The target is the putative Rz1 protein.

Target sequence: MLKVLTMCALSVAVSSCGNRVETRLAFPPVTDLQVDPEPPYPVEALEPGEAGAEAERKWHDEILAWGRKGWRQNARVCRWAVDLGLEVPQGYCGHE

Starting nanobody, numbered sequentially along the chain: QVQLVESGGGLVQAGDSLRLSCAASGRTDSDIGEGWFRQAPGKERERVASIRSDNGYTDYADSVKGRFTISRDNAKRTLYLQMNTLKPEDTAVYYCAAGIPGHHAYWGQGTQVTVSS

Folding the sequences together gives this model.
């Protein structure tokens, strides 16, 4: 005997098998998508003497950290896509 | 090239207020942190106030903290310095500046502020 609920459940299970039950989208971690603005050159670097030099050194450190952070985020997003099945050449996502 | 033009200077009495403006024009590839500097006769140029363009953080020389306020109108590309409770030792030529990597800068021509006792 056709069980209406069972046939509906079987039809839903067959129709939902593998793809409709999993209609959620997979996204990379939100923190890896956030783009920090480039650290601005500090006007404090224009002060004469050591105060200006120290401000410029601090800015260099900020720029390096900003650049490294951005490329690490990009590498993680790349690896996330590979984990989901994207085929890319060896080494495409760079080093950790 | 970037051009910076200061305005708003003048002769005032101790205790008065002034507001300086710095209008920026021309091409710029980045909005570098901006600041006000001043130079009194016989003294080195000193930083008075700065504002960081990416987050709005401000910094002030100890001698002006609590009396001066830097602000920026990004739409007008104009930097302001509100100077309250002026003292004779604030007498100087005031310059606005935008820094360029390598310890270079665009400077305005300067505006004179004179505070009489």

All structures and binding outcomes here are predictions from a modelled interface, not measurements.

## Variant 1: position 52

R52->N ranks worse than the starting design, our first template. In CDR2, R52 forms a salt bridge with the target's helical E62. Asparagine is shorter and neutral, so losing that pair is the likely cost, though the variant has no reliable pose to inspect.

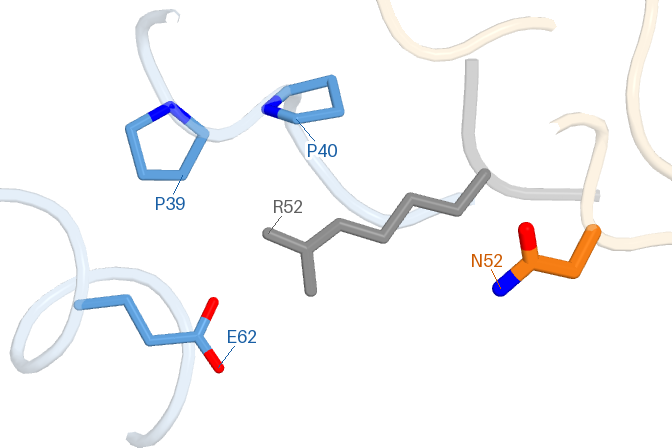
R52->N near target P39, P40 and E62, with the old side chain gray, the new one orange and target residues blue. Only one of the repeated predictions is pictured each time, with dashes for its possible hydrogen bonds; the text follows the consensus of the predictions, so the two can differ.

## Variant 2: position 103

H103->W scores below the template. This CDR3 histidine hydrogen-bonds through its backbone to target Y41 and also bonds to the backbone of target A45. The larger indole may not fit that arrangement, but the model cannot place the variant with confidence.

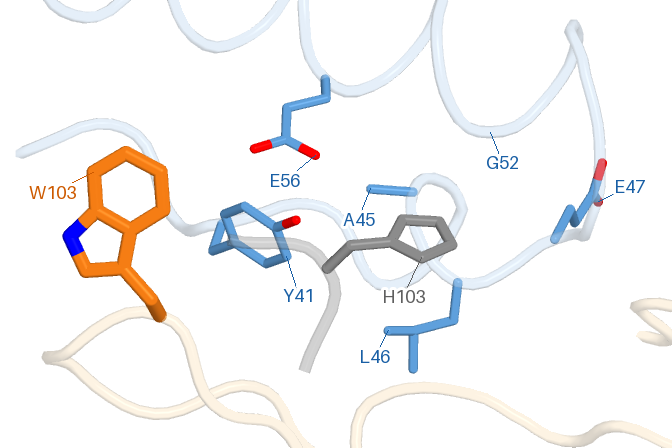
H103->W laid onto the template's pose, near target Y41, A45, L46 and E56.

## Variant 3: positions 54 and 101

With D54->N + P101->A, the nanobody is less likely to bind, by the model. D54 in CDR2 rests against target P40, and P101 in CDR3 against target Y41 and W59. One mutation removes a charge and the other a rigid ring. No clear pose emerges, and either could be responsible.

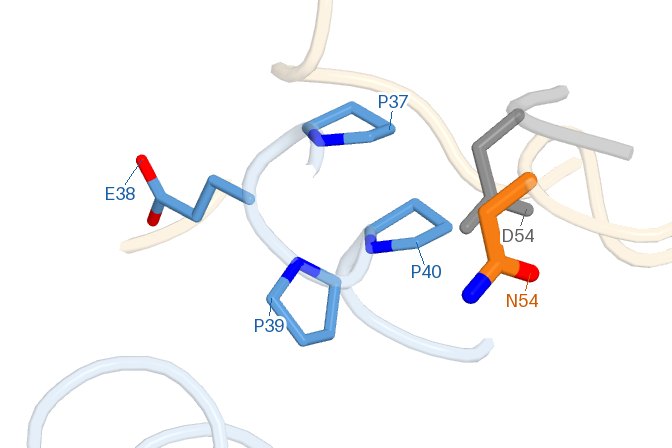
D54->N beside target P37, E38, P39 and P40.

## Variant 4: position 97

A97->G ranks worse. At the base of CDR3, A97 only grazes target V43 and L46. The new pose is uncertain, but removing the methyl could loosen the loop or leave a gap beside these hydrophobic residues.

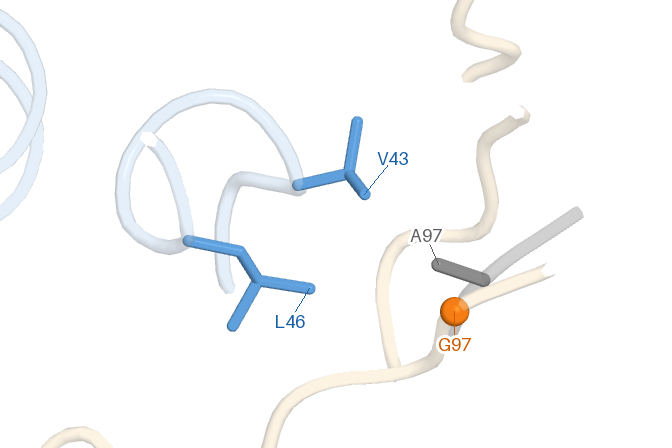
A97->G with target V43 and L46.

## Variant 5: position 35

G35->A scores below the template. G35 in CDR1 makes only marginal contact with target V43. There may be no room for a methyl, although so light a contact, with no dependable new pose, explains little.

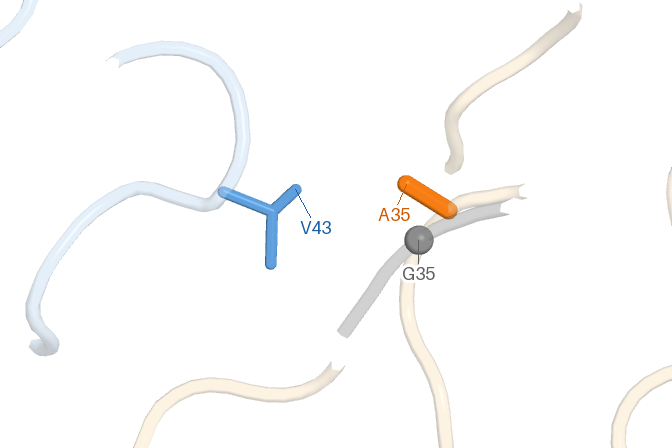
G35->A next to target V43.

## Variant 6: position 33

The model makes G33->L less likely to bind. This CDR1 glycine brushes target P40, Y41 and V43. Leucine's large, branched side chain plausibly crowds that stretch, and the variant finds no convincing placement.

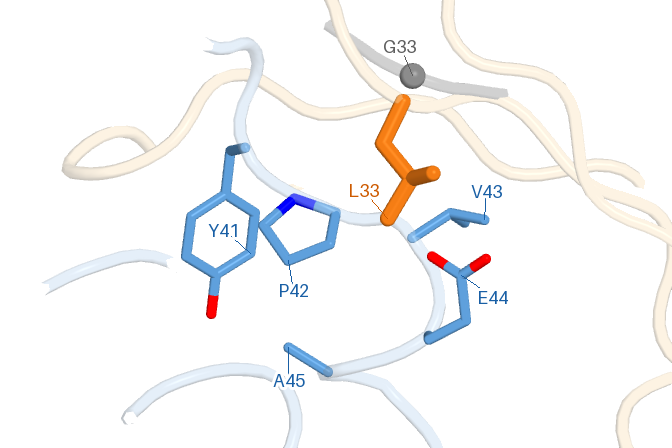
G33->L laid onto the template's pose, against target Y41 through A45.

## Variant 7: position 102

G102->L ranks worse than the template. The backbone of G102 in CDR3 hydrogen-bonds to target E56. A greasy side chain may suit this polar neighbourhood poorly, though the new geometry is too uncertain to tell.

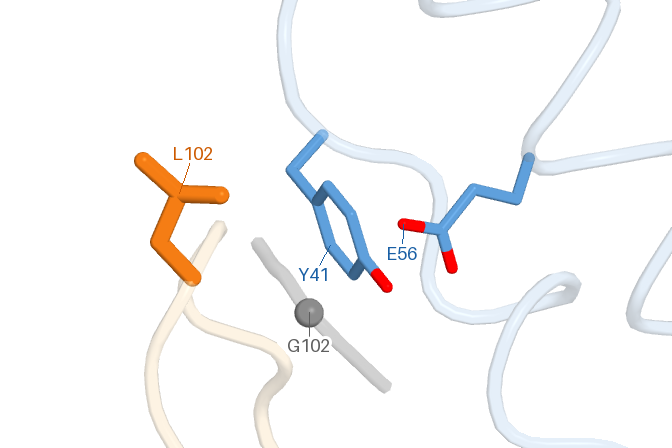
G102->L near target Y41 and E56.

## Variant 8: position 33

G33->S scores above the template and replaces it. Where glycine hardly reached the target, serine packs against target P40 and P42 and hydrogen-bonds to the backbone of V43. A small hydroxyl-bearing side chain seems able to meet this loop's main chain without the crowding suspected for leucine.

The surrounding interface shifts too. Binder D31 gains contact with target P37, binder E44 meets target P48, and binder I100 forms a backbone-to-backbone hydrogen bond with target Y41. Meanwhile, binder D54 leaves target P40, and binder P101 comes off target Y41.

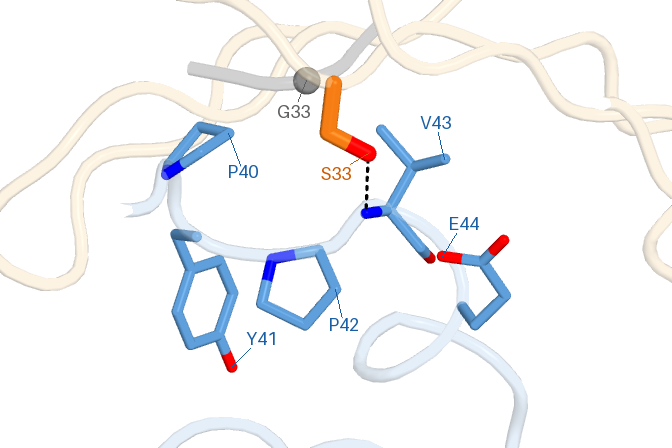
G33->S alongside target P40 through E44.

## Variant 9: position 100

Added to S33, I100->Y ranks better and is carried forward. Both residues make the same main-chain hydrogen bond from CDR3 to target Y41, so the contacts do not explain the gain. Tyrosine might support the loop's conformation more effectively.

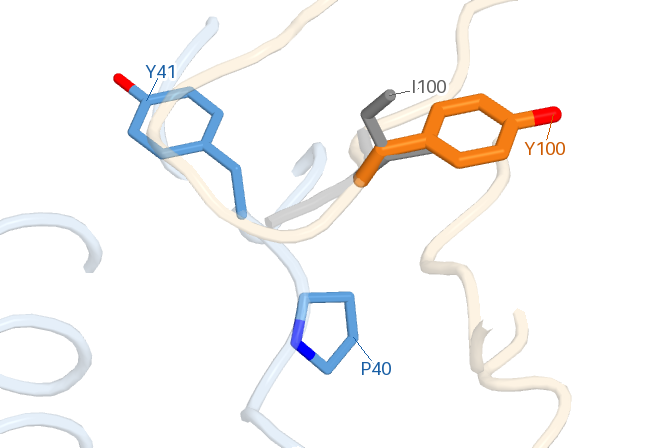
I100->Y beside target P40 and Y41.

## Variant 10: positions 32 and 99

I32->Y + G99->H scores far below the template, which now carries S33 and Y100. I32 in CDR1 skims target P40, while G99 in CDR3 lightly touches target P40, Y41 and V43. Either new ring could obstruct the close approach to this loop, but there is no trustworthy pose, and their effects cannot be separated.

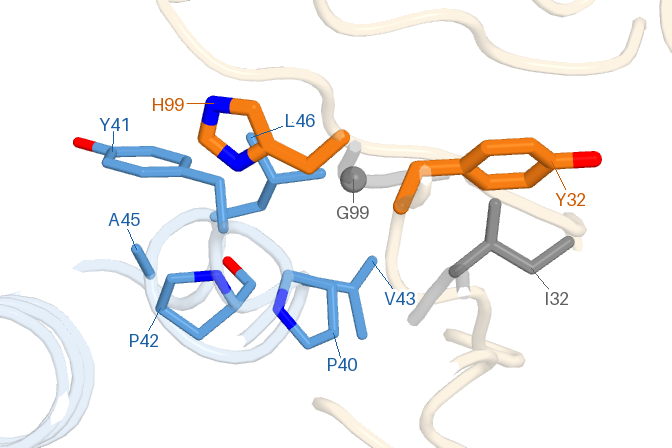
I32->Y + G99->H near target P40, Y41, V43 and L46.

## Variant 11: position 50

S50->R is far less likely to bind, by the model. S50 in CDR2 hydrogen-bonds to target E44. Arginine could in principle pair with that glutamate, yet no settled pose results. A site that serine already spans is probably too tight for such a long side chain.

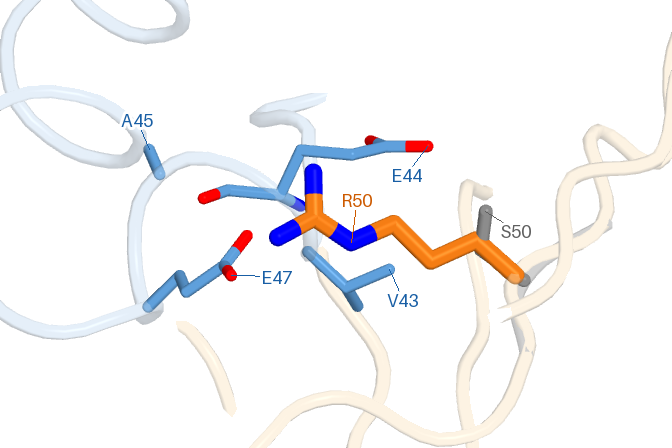
S50->R laid onto the template's pose, near target V43, E44, A45 and E47.

## Variant 12: positions 33 and 99

S33->T + G99->V ranks worse. Threonine keeps serine's contacts, adding packing against target V43 and a hydrogen bond to the backbone of Y41. Valine settles against target Y41, V43 and L46, where glycine made little contact. Binder R45, R47 and S50 also gain contacts with target P48, E47 and E44, respectively.

However, binder R52 loses its salt bridge to target E62, Y100 its backbone bond to target Y41, and P101 its packing against target E38. These losses may outweigh the gains, though neither mutation can be blamed alone.

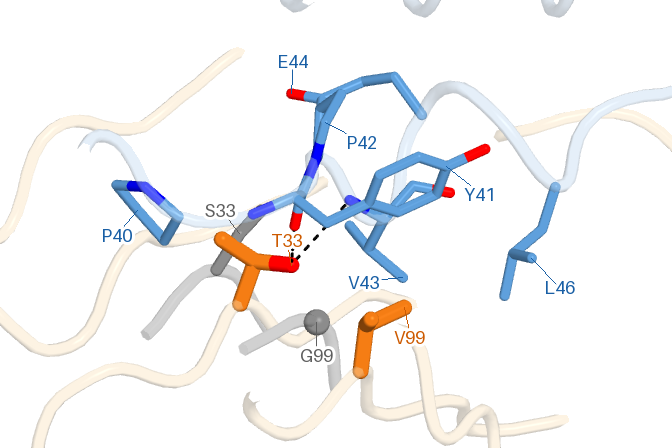
S33->T + G99->V with target P40 through E44 and L46.

## Variant 13: position 100

Y100->W scores far below the template. Y100 holds target Y41 through a backbone bond that tryptophan could also make, but the variant cannot be placed reliably. Since isoleucine and tyrosine both allow that bond, the broader indole may exceed the available space.

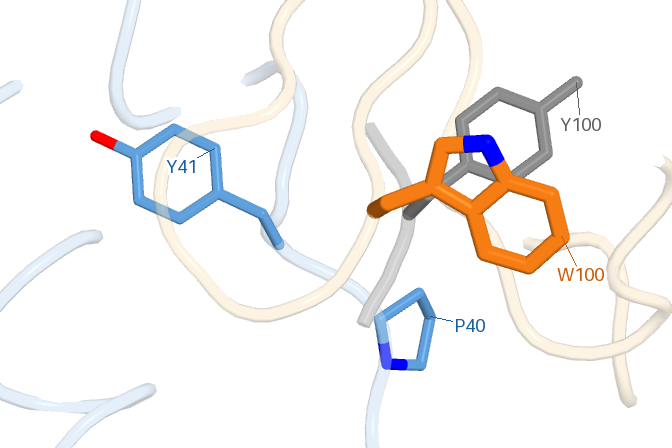
Y100->W laid onto the template's pose, beside target P40 and Y41.

## Variant 14: positions 102 and 103

G102->E + H103->K is more likely to bind, by the model, and becomes the template. CDR3 has changed partners since the start: going into this variant, the G102 backbone bonds to target E38, while H103 lies against target Y41 and W59 and hydrogen-bonds to E56.

Lysine preserves that aromatic packing and makes a salt bridge with target E56. E102 keeps the backbone bond but brings its negative charge close to target E38, and binder S33 loses contact with target P40. The salt bridge plausibly outweighs these costs, although neither mutation is tested alone.

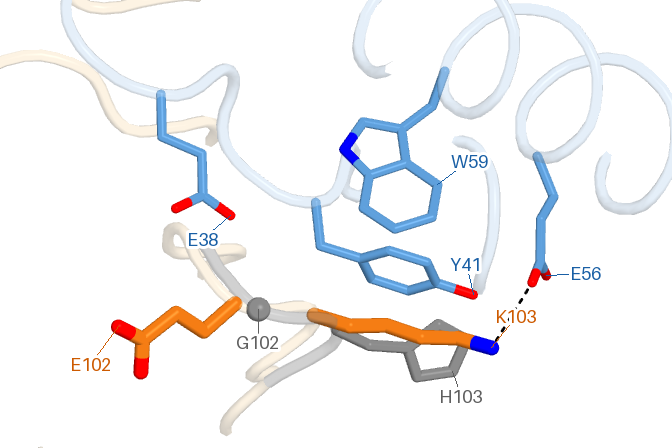
G102->E + H103->K among target E38, Y41, E56 and W59.

## Variant 15: position 53

S53->T ranks about level with the template and is not kept. Neither residue at this CDR2 position makes lasting contact with the target, which probably explains why the extra methyl matters little.

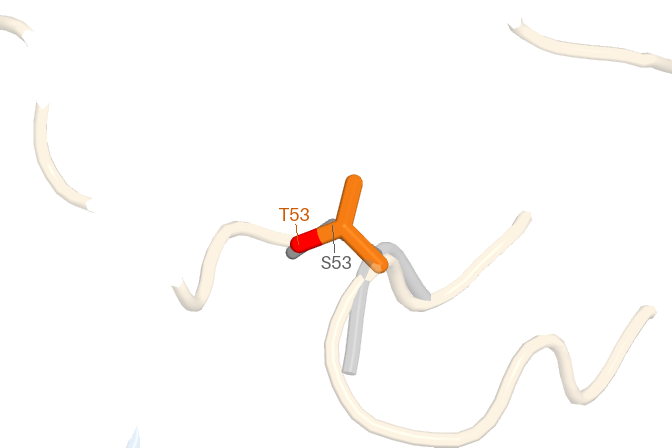
S53->T, with no target residue close enough to draw.

## Variant 16: position 32

I32->A scores about the same, so the template stands. Alanine, like isoleucine, only grazes target P40, and neighbouring binder D31 loses its contact with target P37 at no evident cost. The bulk of I32 appears dispensable.

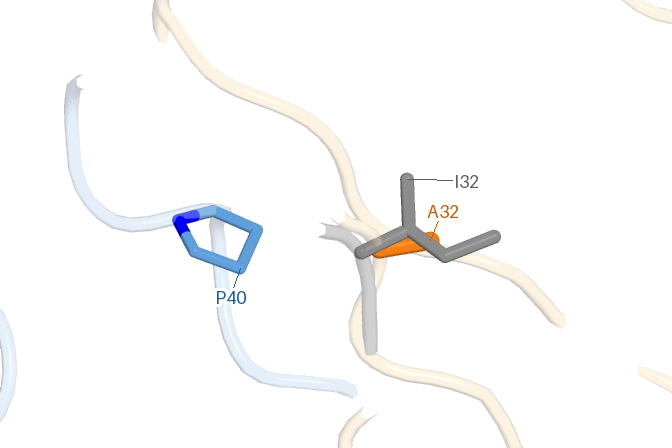
I32->A next to target P40.

## The final design

The best design is variant 14, carrying G33->S + I100->Y + G102->E + H103->K. It ranks far better than the start, and its predicted interface is moderately confident.

Final sequence: QVQLVESGGGLVQAGDSLRLSCAASGRTDSDISEGWFRQAPGKERERVASIRSDNGYTDYADSVKGRFTISRDNAKRTLYLQMNTLKPEDTAVYYCAAGYPEKHAYWGQGTQVTVSS

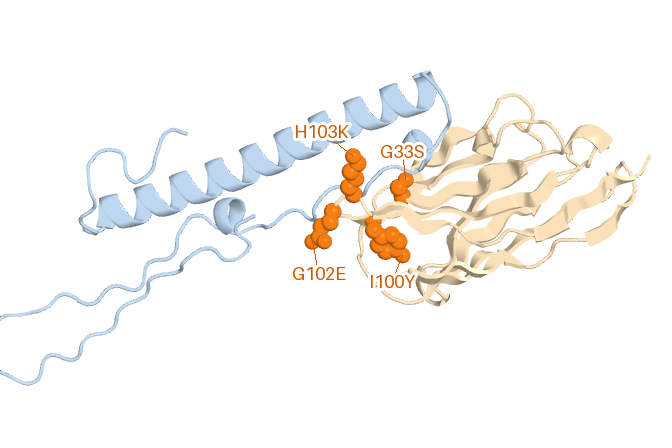
The final complex, with the target pale blue, the binder pale orange and side chains that differ from the start as orange spheres.

## What this target wants

The predictions favor a binder that follows the target's proline-rich loop closely and bonds to its backbone. Small, polar S33 reaches the main chain of target V43, and position 100, best as tyrosine among those tried, pairs with that of target Y41. Binder D31, R52 and P101 gather around target P40. Arginine is preferred to asparagine at 52, although its bridge to target E62 is absent from the final model.

Hydrophobic binder residues F37, A105 and W107 cover target L46. The target's glutamates take polar or basic partners: binder S50 for E44, framework R47 for E47, and K103 for E56, with the lysine also lying against target Y41 and W59. Binder E102 bonds through its backbone to target E38, but its charge has no demonstrated benefit.

The predictions disfavor leucine at binder positions 33 and 102, arginine at 50, and tryptophan at 100 and 103. They favor keeping G35 and A97, and probably G99, which is only changed alongside other mutations. Extra packing appears a poor trade when it displaces backbone bonds and charge pairs.